User: The target is the VapC ribonuclease aq_1901 from Aquifex aeolicus.

Target sequence: MKLLDTTVLLDFLSGEEEKVETIEQFFEELSQKGEKLFVPEEVIIELVYFLEHGYKWEREDIYEVVETILNDELFNVELKPFIREAIKLYSKRQGTFLDCLKSVKAKKMGIKEVVSFGRRFKKLGFKTVNPYEES

Starting minibinder: MMSRKELEKELKALKKILRKLKREQSNEVFEFMDLLYENAGDPEKFEKIAEEMDIIGEYYGPKIKAVEKAIEKVEKELQ

Folding the sequences together gives this model.
Amino acid sequence: MKLLDTTVLLDFLSGEEEKVETIEQFFEELSQKGEKLFVPEEVIIELVYFLEHGYKWEREDIYEVVETILNDELFNVELKPFIREAIKLYSKRQGTFLDCLKSVKAKKMGIKEVVSFGRRFKKLGFKTVNPYEES
Amino acid sequence: MMSRKELEKELKALKKILRKLKREQSNEVFEFMDLLYENAGDPEKFEKIAEEMDIIGEYYGPKIKAVEKAIEKVEKELQ
Repeated sequence: MKLLDTTVLLDFLSGEEEKVETIEQFFEELSQKGEKLFVPEEVIIELVYFLEHGYKWEREDIYEVVETILNDELFNVELKPFIREAIKLYSKRQGTFLDCLKSVKAKKMGIKEVVSFGRRFKKLGFKTVNPYEES
Repeated sequence: MMSRKELEKELKALKKILRKLKREQSNEVFEFMDLLYENAGDPEKFEKIAEEMDIIGEYYGPKIKAVEKAIEKVEKELQ
């Protein structure tokens, strides 16, 4: 099993034709050997960020591609259930992908309050506790 | 009215332009990715570099989309 880097994944998804074809052939060869690629949650966080900001993908397209990665046996994605729920919230514009992922993790623990200087977690269902506003 | 040979030549030229634009975009994204990490401990620099990333996307996105649309049109005429 090999670690998959974000730059390779970005080129696979949005690179020019020759790079895409090269990476596709490499992935096909791994799949035929039964070898998997480890995809840490950090790589998914980076992927979503750079697709949105560097490549200007729409959130729906980013949602679809992340779902495809999660469903493909080639990719051993870290924390799959958390990422699947978070990318769905992200596609519904509930927040940044990272905030959605934080929210999913916290909710699994039964956490209902967030310590934050802003109110961006209110839409994700948290009560905000701002240290500068506490008396 | 364009012949099949003229359409195939135009398709090849459009695909070359697309390849160049996508390589340039990826190269700039990867450079700014490195800059973001180098400045992760400096919120002001990080924010400025993140803003430059959006500018890269705004520059390349419309150009790539226009070339992709032109390619689709030529491919339909060749079918």

Advisor: All structures and binding effects here are computed estimates that only experiments could confirm.

User: What do the binder swaps M53N and D54L do to the strength of the complex?

Advisor: They are predicted to weaken it. In the starting design, our first parent, Met53 on helix 2 lies against the target's Phe50, His53 and Gly54, while Asp54 hydrogen-bonds to target His53 and forms a salt bridge with target Lys56. The variant cannot be placed reliably. Short, polar asparagine may cover that patch poorly, but the swaps cannot be judged separately.

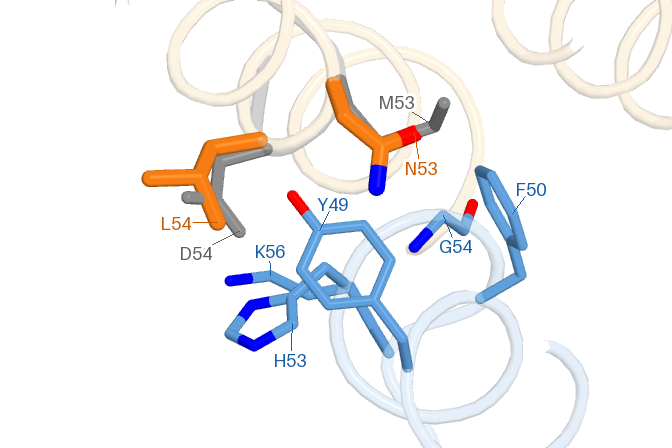
M53N and D54L beside target Tyr49, Phe50, His53, Gly54 and Lys56, with old side chains gray, new ones orange and target residues blue. The close-ups each come from a single predicted structure, whose polar contacts are dashed; the text follows the consensus of the predictions, so the two can differ.

User: How does the K22R variant fare against the parent?

Advisor: About equally, by prediction. Either basic side chain at this helix 1 position rests against the target's Gly15 and Glu16 loop, and other contacts shift a little without net benefit. Lys22 stays.

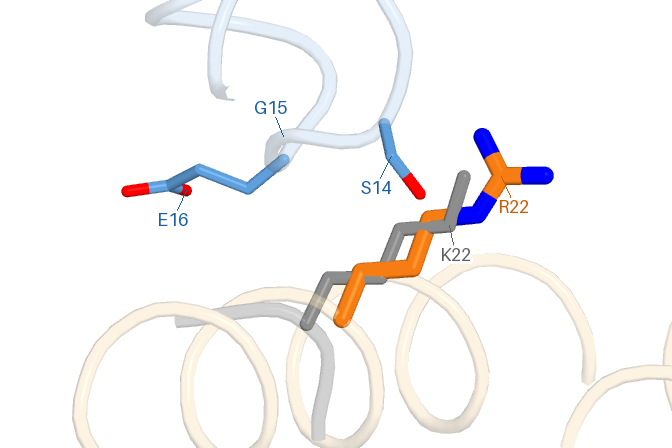
K22R near target Ser14, Gly15 and Glu16.

User: What would you expect from E44K with K63R?

Advisor: Expect roughly unchanged binding. Neither helix 2 position keeps in contact with the target before or after, which probably explains why even a charge reversal matters little. Neither swap is kept.

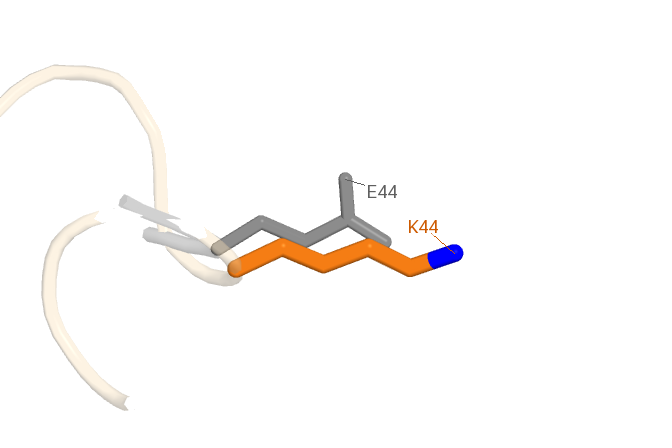
E44K, with no target residue close enough to draw.

User: What do F30Y, M53K and G57Q together do to the complex?

Advisor: They weaken it in the prediction, leaving no dependable pose. The parent's Phe30, on helix 1, sits against target Thr7, Leu10 and Asp11, and its Gly57 only grazes target His53, Gly54 and Lys56. A new hydroxyl at 30, a charge replacing Met53 or extra bulk at 57 could each disturb the fit.

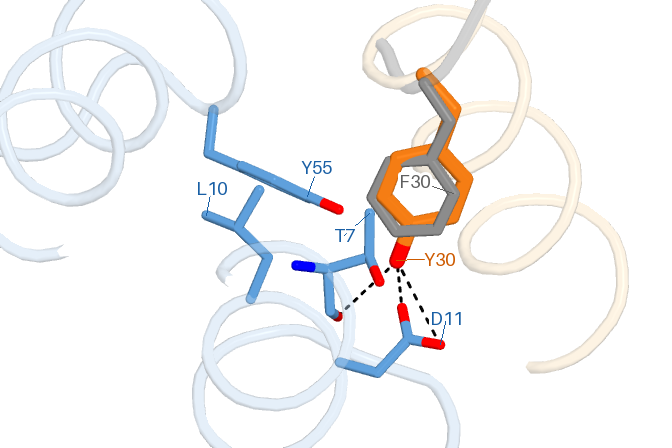
F30Y among target Thr7, Leu10, Asp11 and Tyr55.

User: How does a variant with Y37H and E58D compare?

Advisor: It is predicted to fare better and becomes the parent. On helix 1, His37 keeps Tyr37's hydrogen bond to target Glu46, though with less packing. On helix 2, Glu58 hardly reached target Lys56, whereas Asp58 forms a salt bridge with it. The binder's Phe46 also meets target Ile45 and Tyr49. The shorter acid may position its charge better, though either swap could supply the gain.

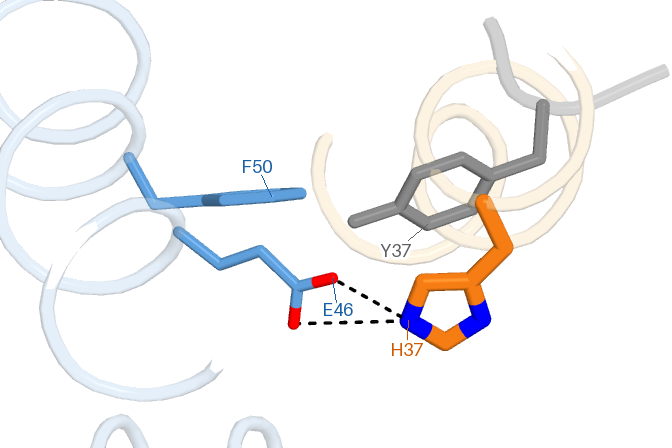
Y37H beside target Glu46 and Phe50.

User: What should I expect if A50H is applied?

Advisor: Stronger binding, probably. The binder's Ala50, on helix 2, touched only target Tyr49. Histidine hydrogen-bonds to that tyrosine and lies against both it and target His53, and binder Leu36 and Met53 now reach Tyr49 too. A polar ring seems to suit this spot, outweighing the loss of binder Phe46's contacts and Gln25's hydrogen bond to the target backbone. His50 is carried forward.

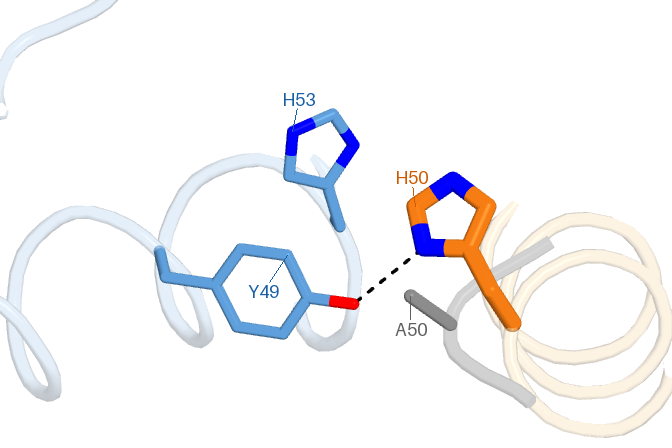
A50H with target Tyr49 and His53, the old binder laid onto the new pose.

User: What effect do K22Q and D58E have on the complex?

Advisor: They are predicted to weaken it greatly. Gln22 still meets target Gly15 and Glu16, but brings no positive charge to that acidic loop. Glu58 gives up the salt bridge and only brushes target Lys56. Both changes could cost electrostatic attraction, and a regained hydrogen bond from binder Asp54 to target His53 does not compensate.

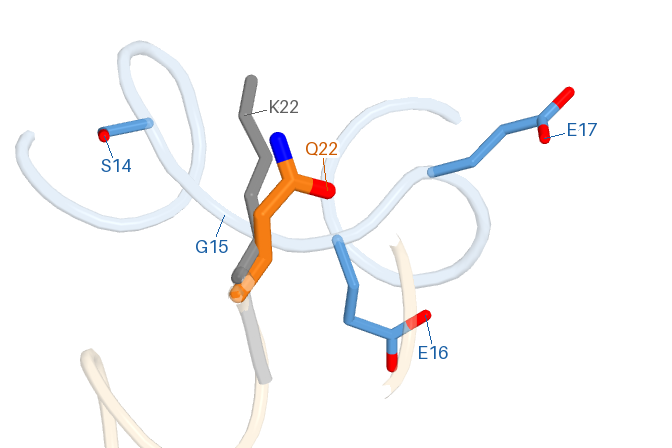
K22Q near target Ser14, Gly15, Glu16 and Glu17.

User: How does M33W fare against the parent?

Advisor: Worse, according to the prediction. Tryptophan at this helix 1 site touches target Thr7 and Phe50, as methionine did, but other binder residues let go: Arg23 of target Glu18, Ser26 of Asp11, and Val29 of Phe50. The rigid, bulky ring may nudge the helix out of place, so Met33 stays.

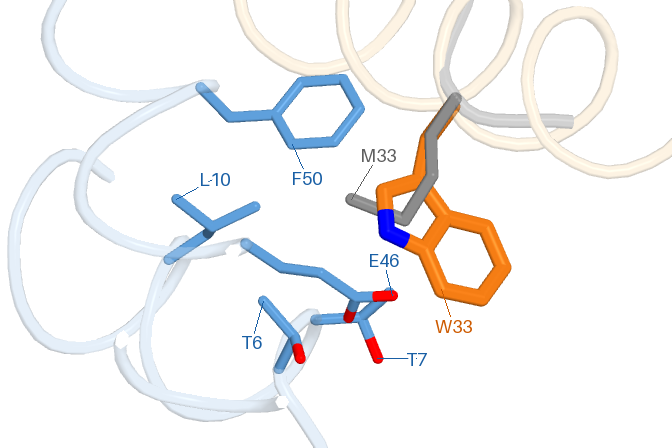
M33W among target Thr6, Thr7, Leu10, Glu46 and Phe50.

User: What would you expect from R23H?

Advisor: Expect much the same binding. The binder's Arg23, on helix 1, forms salt bridges with target Glu16 and Glu18, while histidine only skims target Glu16 and Lys19. The contacts alone do not explain this tolerance, though exposed salt bridges often contribute little. The parent keeps Arg23.

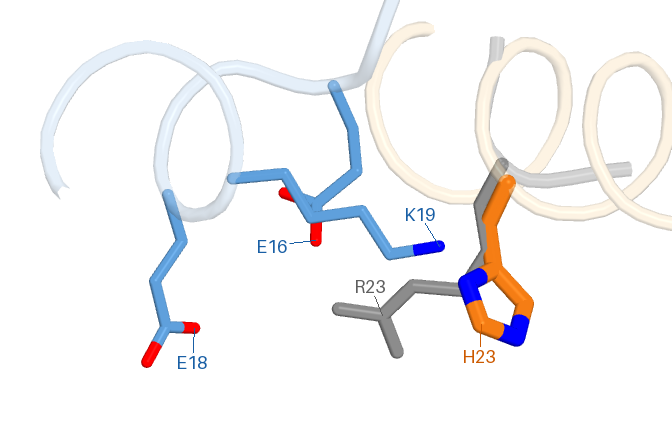
R23H near target Glu16, Glu18 and Lys19.

User: What does L36Y do to the strength of the complex?

Advisor: It sharply reduces the predicted strength. The binder's Leu36, on helix 1, nestles against the rings of target Tyr49 and Phe50, and with tyrosine there no trustworthy pose emerges. The space probably suits a compact aliphatic side chain better than a longer ring with a polar tip.

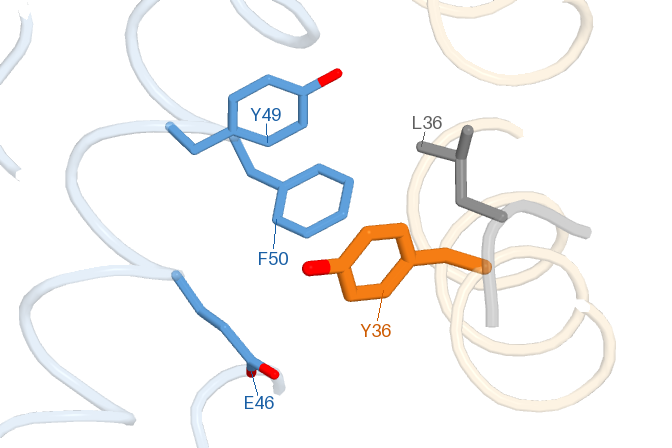
L36Y beside target Glu46, Tyr49 and Phe50.

User: How does the K22I and D58E variant fare?

Advisor: Far worse in the prediction, with its position on the target uncertain. Isoleucine removes the charge beside target Glu16, and glutamate replaces the aspartate paired with target Lys56. Both variants carrying D58E fall steeply, which casts suspicion on it, but both also lose Lys22, so neither change is isolated.

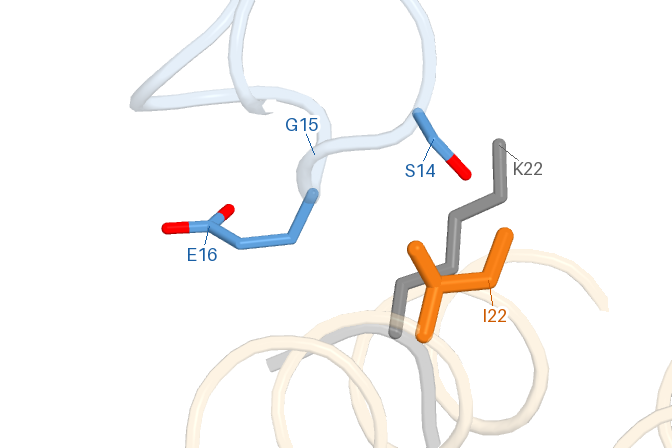
K22I near target Ser14, Gly15 and Glu16, the variant laid onto the parent's pose.

User: And what would you expect from D58P alone?

Advisor: Weaker binding, most likely. Proline still touches target Lys56 but cannot form the salt bridge, and it may also strain helix 2. This supports a role for the binder's Asp58, which stays, without separating lost charge from backbone distortion.

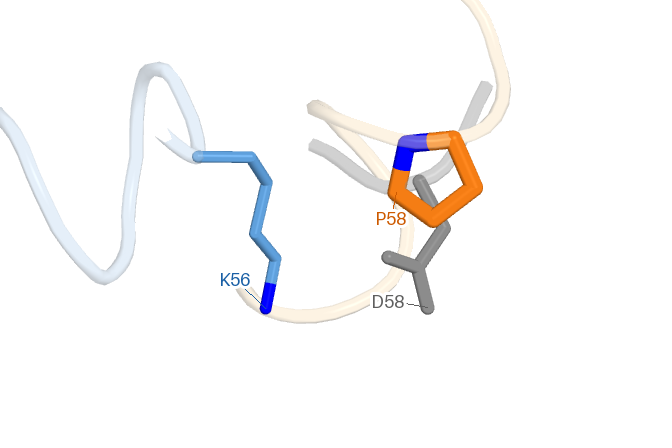
D58P beside target Lys56.

User: What do F30I and M33Q do to the complex?

Advisor: They are predicted to weaken it severely, and no convincing pose remains. Together, the binder's Phe30 and Met33 cover target Thr7, Leu10, Asp11 and Phe50. Isoleucine offers less surface than phenylalanine and glutamine is more polar than methionine, so the pair plausibly erodes the nonpolar center of the interface.

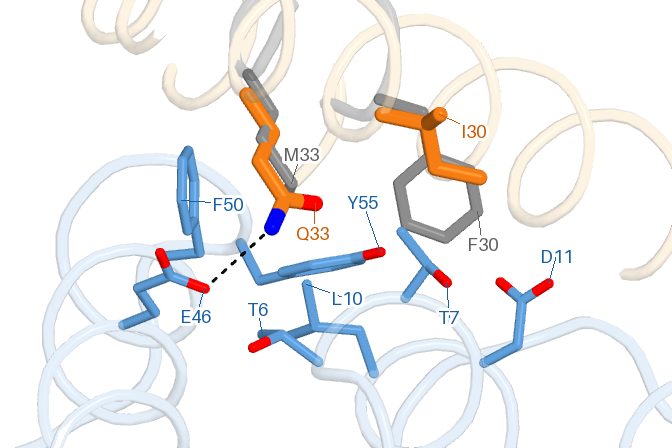
F30I and M33Q among target Thr6, Thr7, Leu10, Asp11, Glu46, Phe50 and Tyr55.

User: How does S26K compare with the parent?

Advisor: It is predicted to fare about equally. The binder's Ser26, on helix 1, hydrogen-bonds to target Asp11 and Tyr55. Lysine trades those bonds for packing and a salt bridge with Asp11, while binder Phe30 loses touch with Asp11 and Arg23 with target Glu18. Gains and losses appear to cancel, and the swap is not kept.

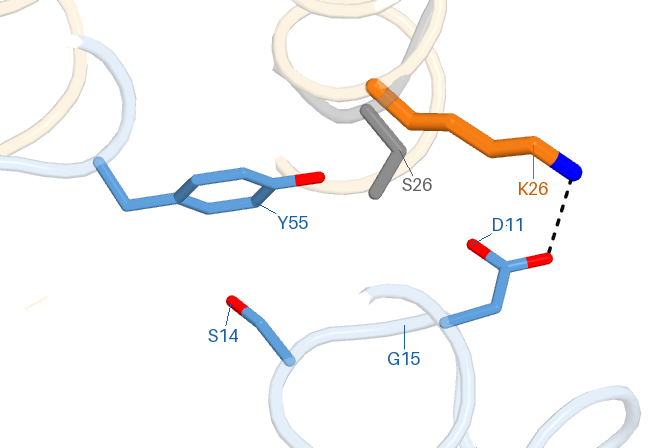
S26K near target Asp11, Ser14, Gly15 and Tyr55.

User: What would you expect from S26R?

Advisor: Expect stronger binding. Arginine also replaces serine's hydrogen bonds with a salt bridge to target Asp11, and binder Arg23 again loses target Glu18. This time, however, binder Phe30 stays against Asp11. Arginine also lies along target Lys19, despite their like charges. Since lysine brought no gain, the broad guanidinium group probably matters beyond its charge. This variant becomes the parent.

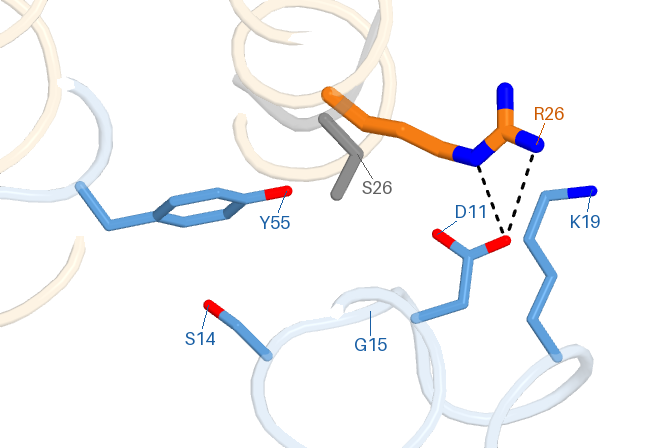
S26R near target Asp11, Ser14, Gly15, Lys19 and Tyr55.

User: What does H50F do to the complex?

Advisor: It weakens it substantially in the prediction. Phenylalanine still leans on target Tyr49, but loses histidine's hydrogen bond to it and the contact with target His53. Binder Leu36 also parts from Tyr49, and gains elsewhere do not make up the difference. The site seems to reward histidine's polar nitrogens and smaller size more than aromatic character alone.

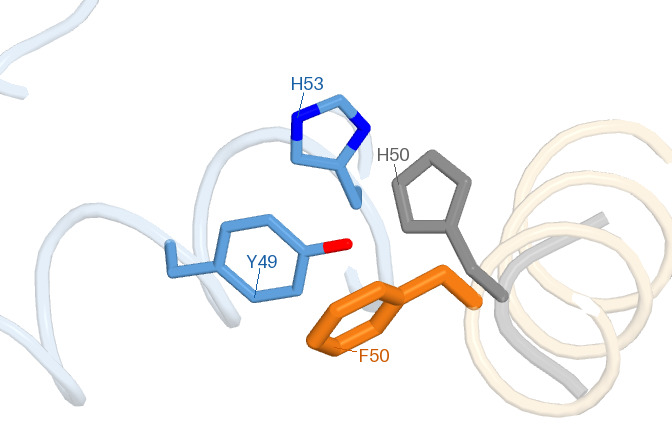
H50F beside target Tyr49 and His53.

User: How does the Q25W variant fare?

Advisor: It is predicted to fare worse. The binder's Gln25, on helix 1, rests on target Tyr55. Tryptophan keeps that contact and adds packing and a backbone hydrogen bond at target Gly54, but binder Val29 comes away from target Phe50. As with M33W, a large ring may unsettle neighboring packing. Gln25 stays.

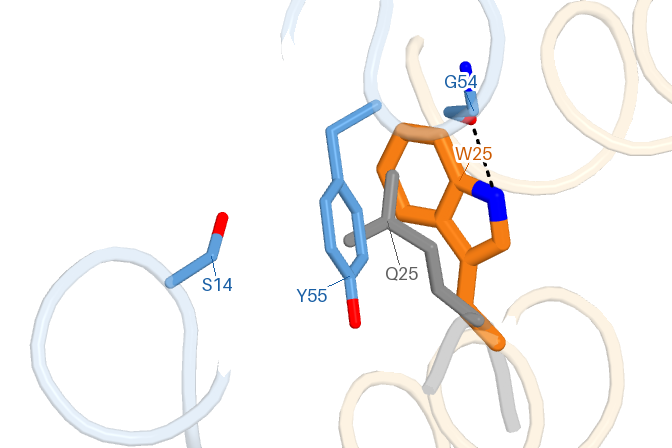
Q25W near target Ser14, Gly54 and Tyr55.

User: What would you expect from D54V, G61S and E75R together?

Advisor: Stronger binding, probably, and the swaps are kept. On helix 2, Val54 gives up aspartate's salt bridge with target Lys56 and only lightly touches it and target His53. Ser61 now meets Lys56, where glycine merely grazed target Tyr55. Position 75 has no lasting target contact either way, while binder Arg19 gains a salt bridge with target Glu18. No swap can take the credit alone, but Asp54 appears dispensable here, with Asp58 still paired to Lys56.

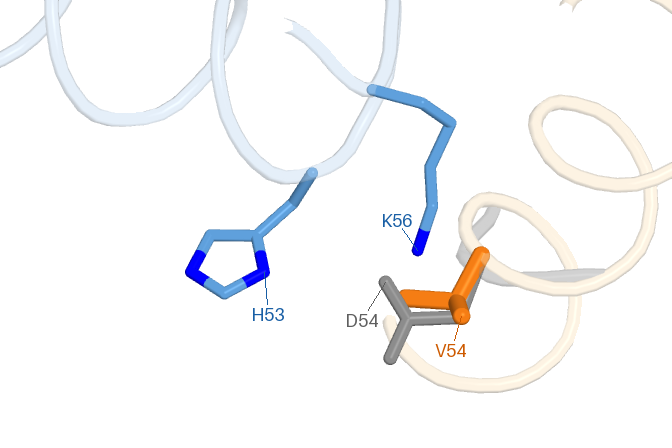
D54V beside target His53 and Lys56.

User: Which design is best overall, and what does this target want from a binder?

Advisor: That last variant is best, carrying S26R, Y37H, A50H, D54V, E58D, G61S and E75R. It is predicted to bind far better than the start, with a confidently modelled interface.

Final sequence: MMSRKELEKELKALKKILRKLKREQRNEVFEFMDLLHENAGDPEKFEKIHEEMVIIGDYYSPKIKAVEKAIEKVRKELQ

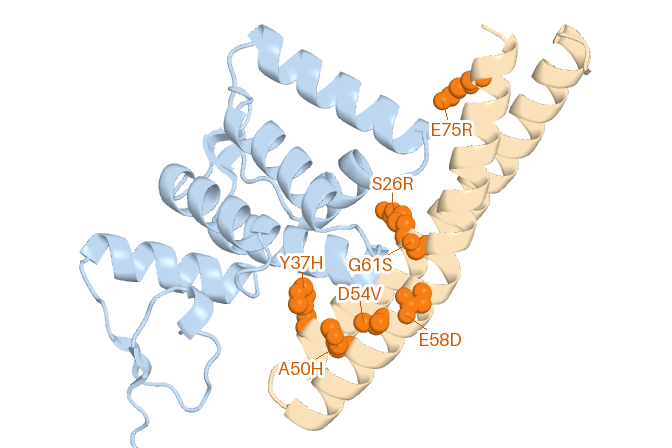
The final complex, with the target pale blue, the binder pale orange and side chains that differ from the start as orange spheres.

The predictions favor a close-fitting nonpolar center, with binder Val29, Phe30, Met33, Leu36 and Met53 covering target Thr7, Leu10, Tyr49, Phe50 and Tyr55. Around it, they favor arginine at binder position 26 for target Asp11, histidine at 50 for Tyr49 and His53, a hydrogen-bonding side chain at 37 for Glu46, and aspartate at 58 for Lys56. Basic residues at binder positions 19, 22 and 23 complement the acidic target Glu16 and Glu18, although Arg23 appears replaceable.

They disfavor large rings at binder positions 25, 33 and 36, phenylalanine at 50 and proline at 58. On evidence from combined swaps only, they also argue against making the center more polar, or lengthening Asp58 while removing the charge at 22.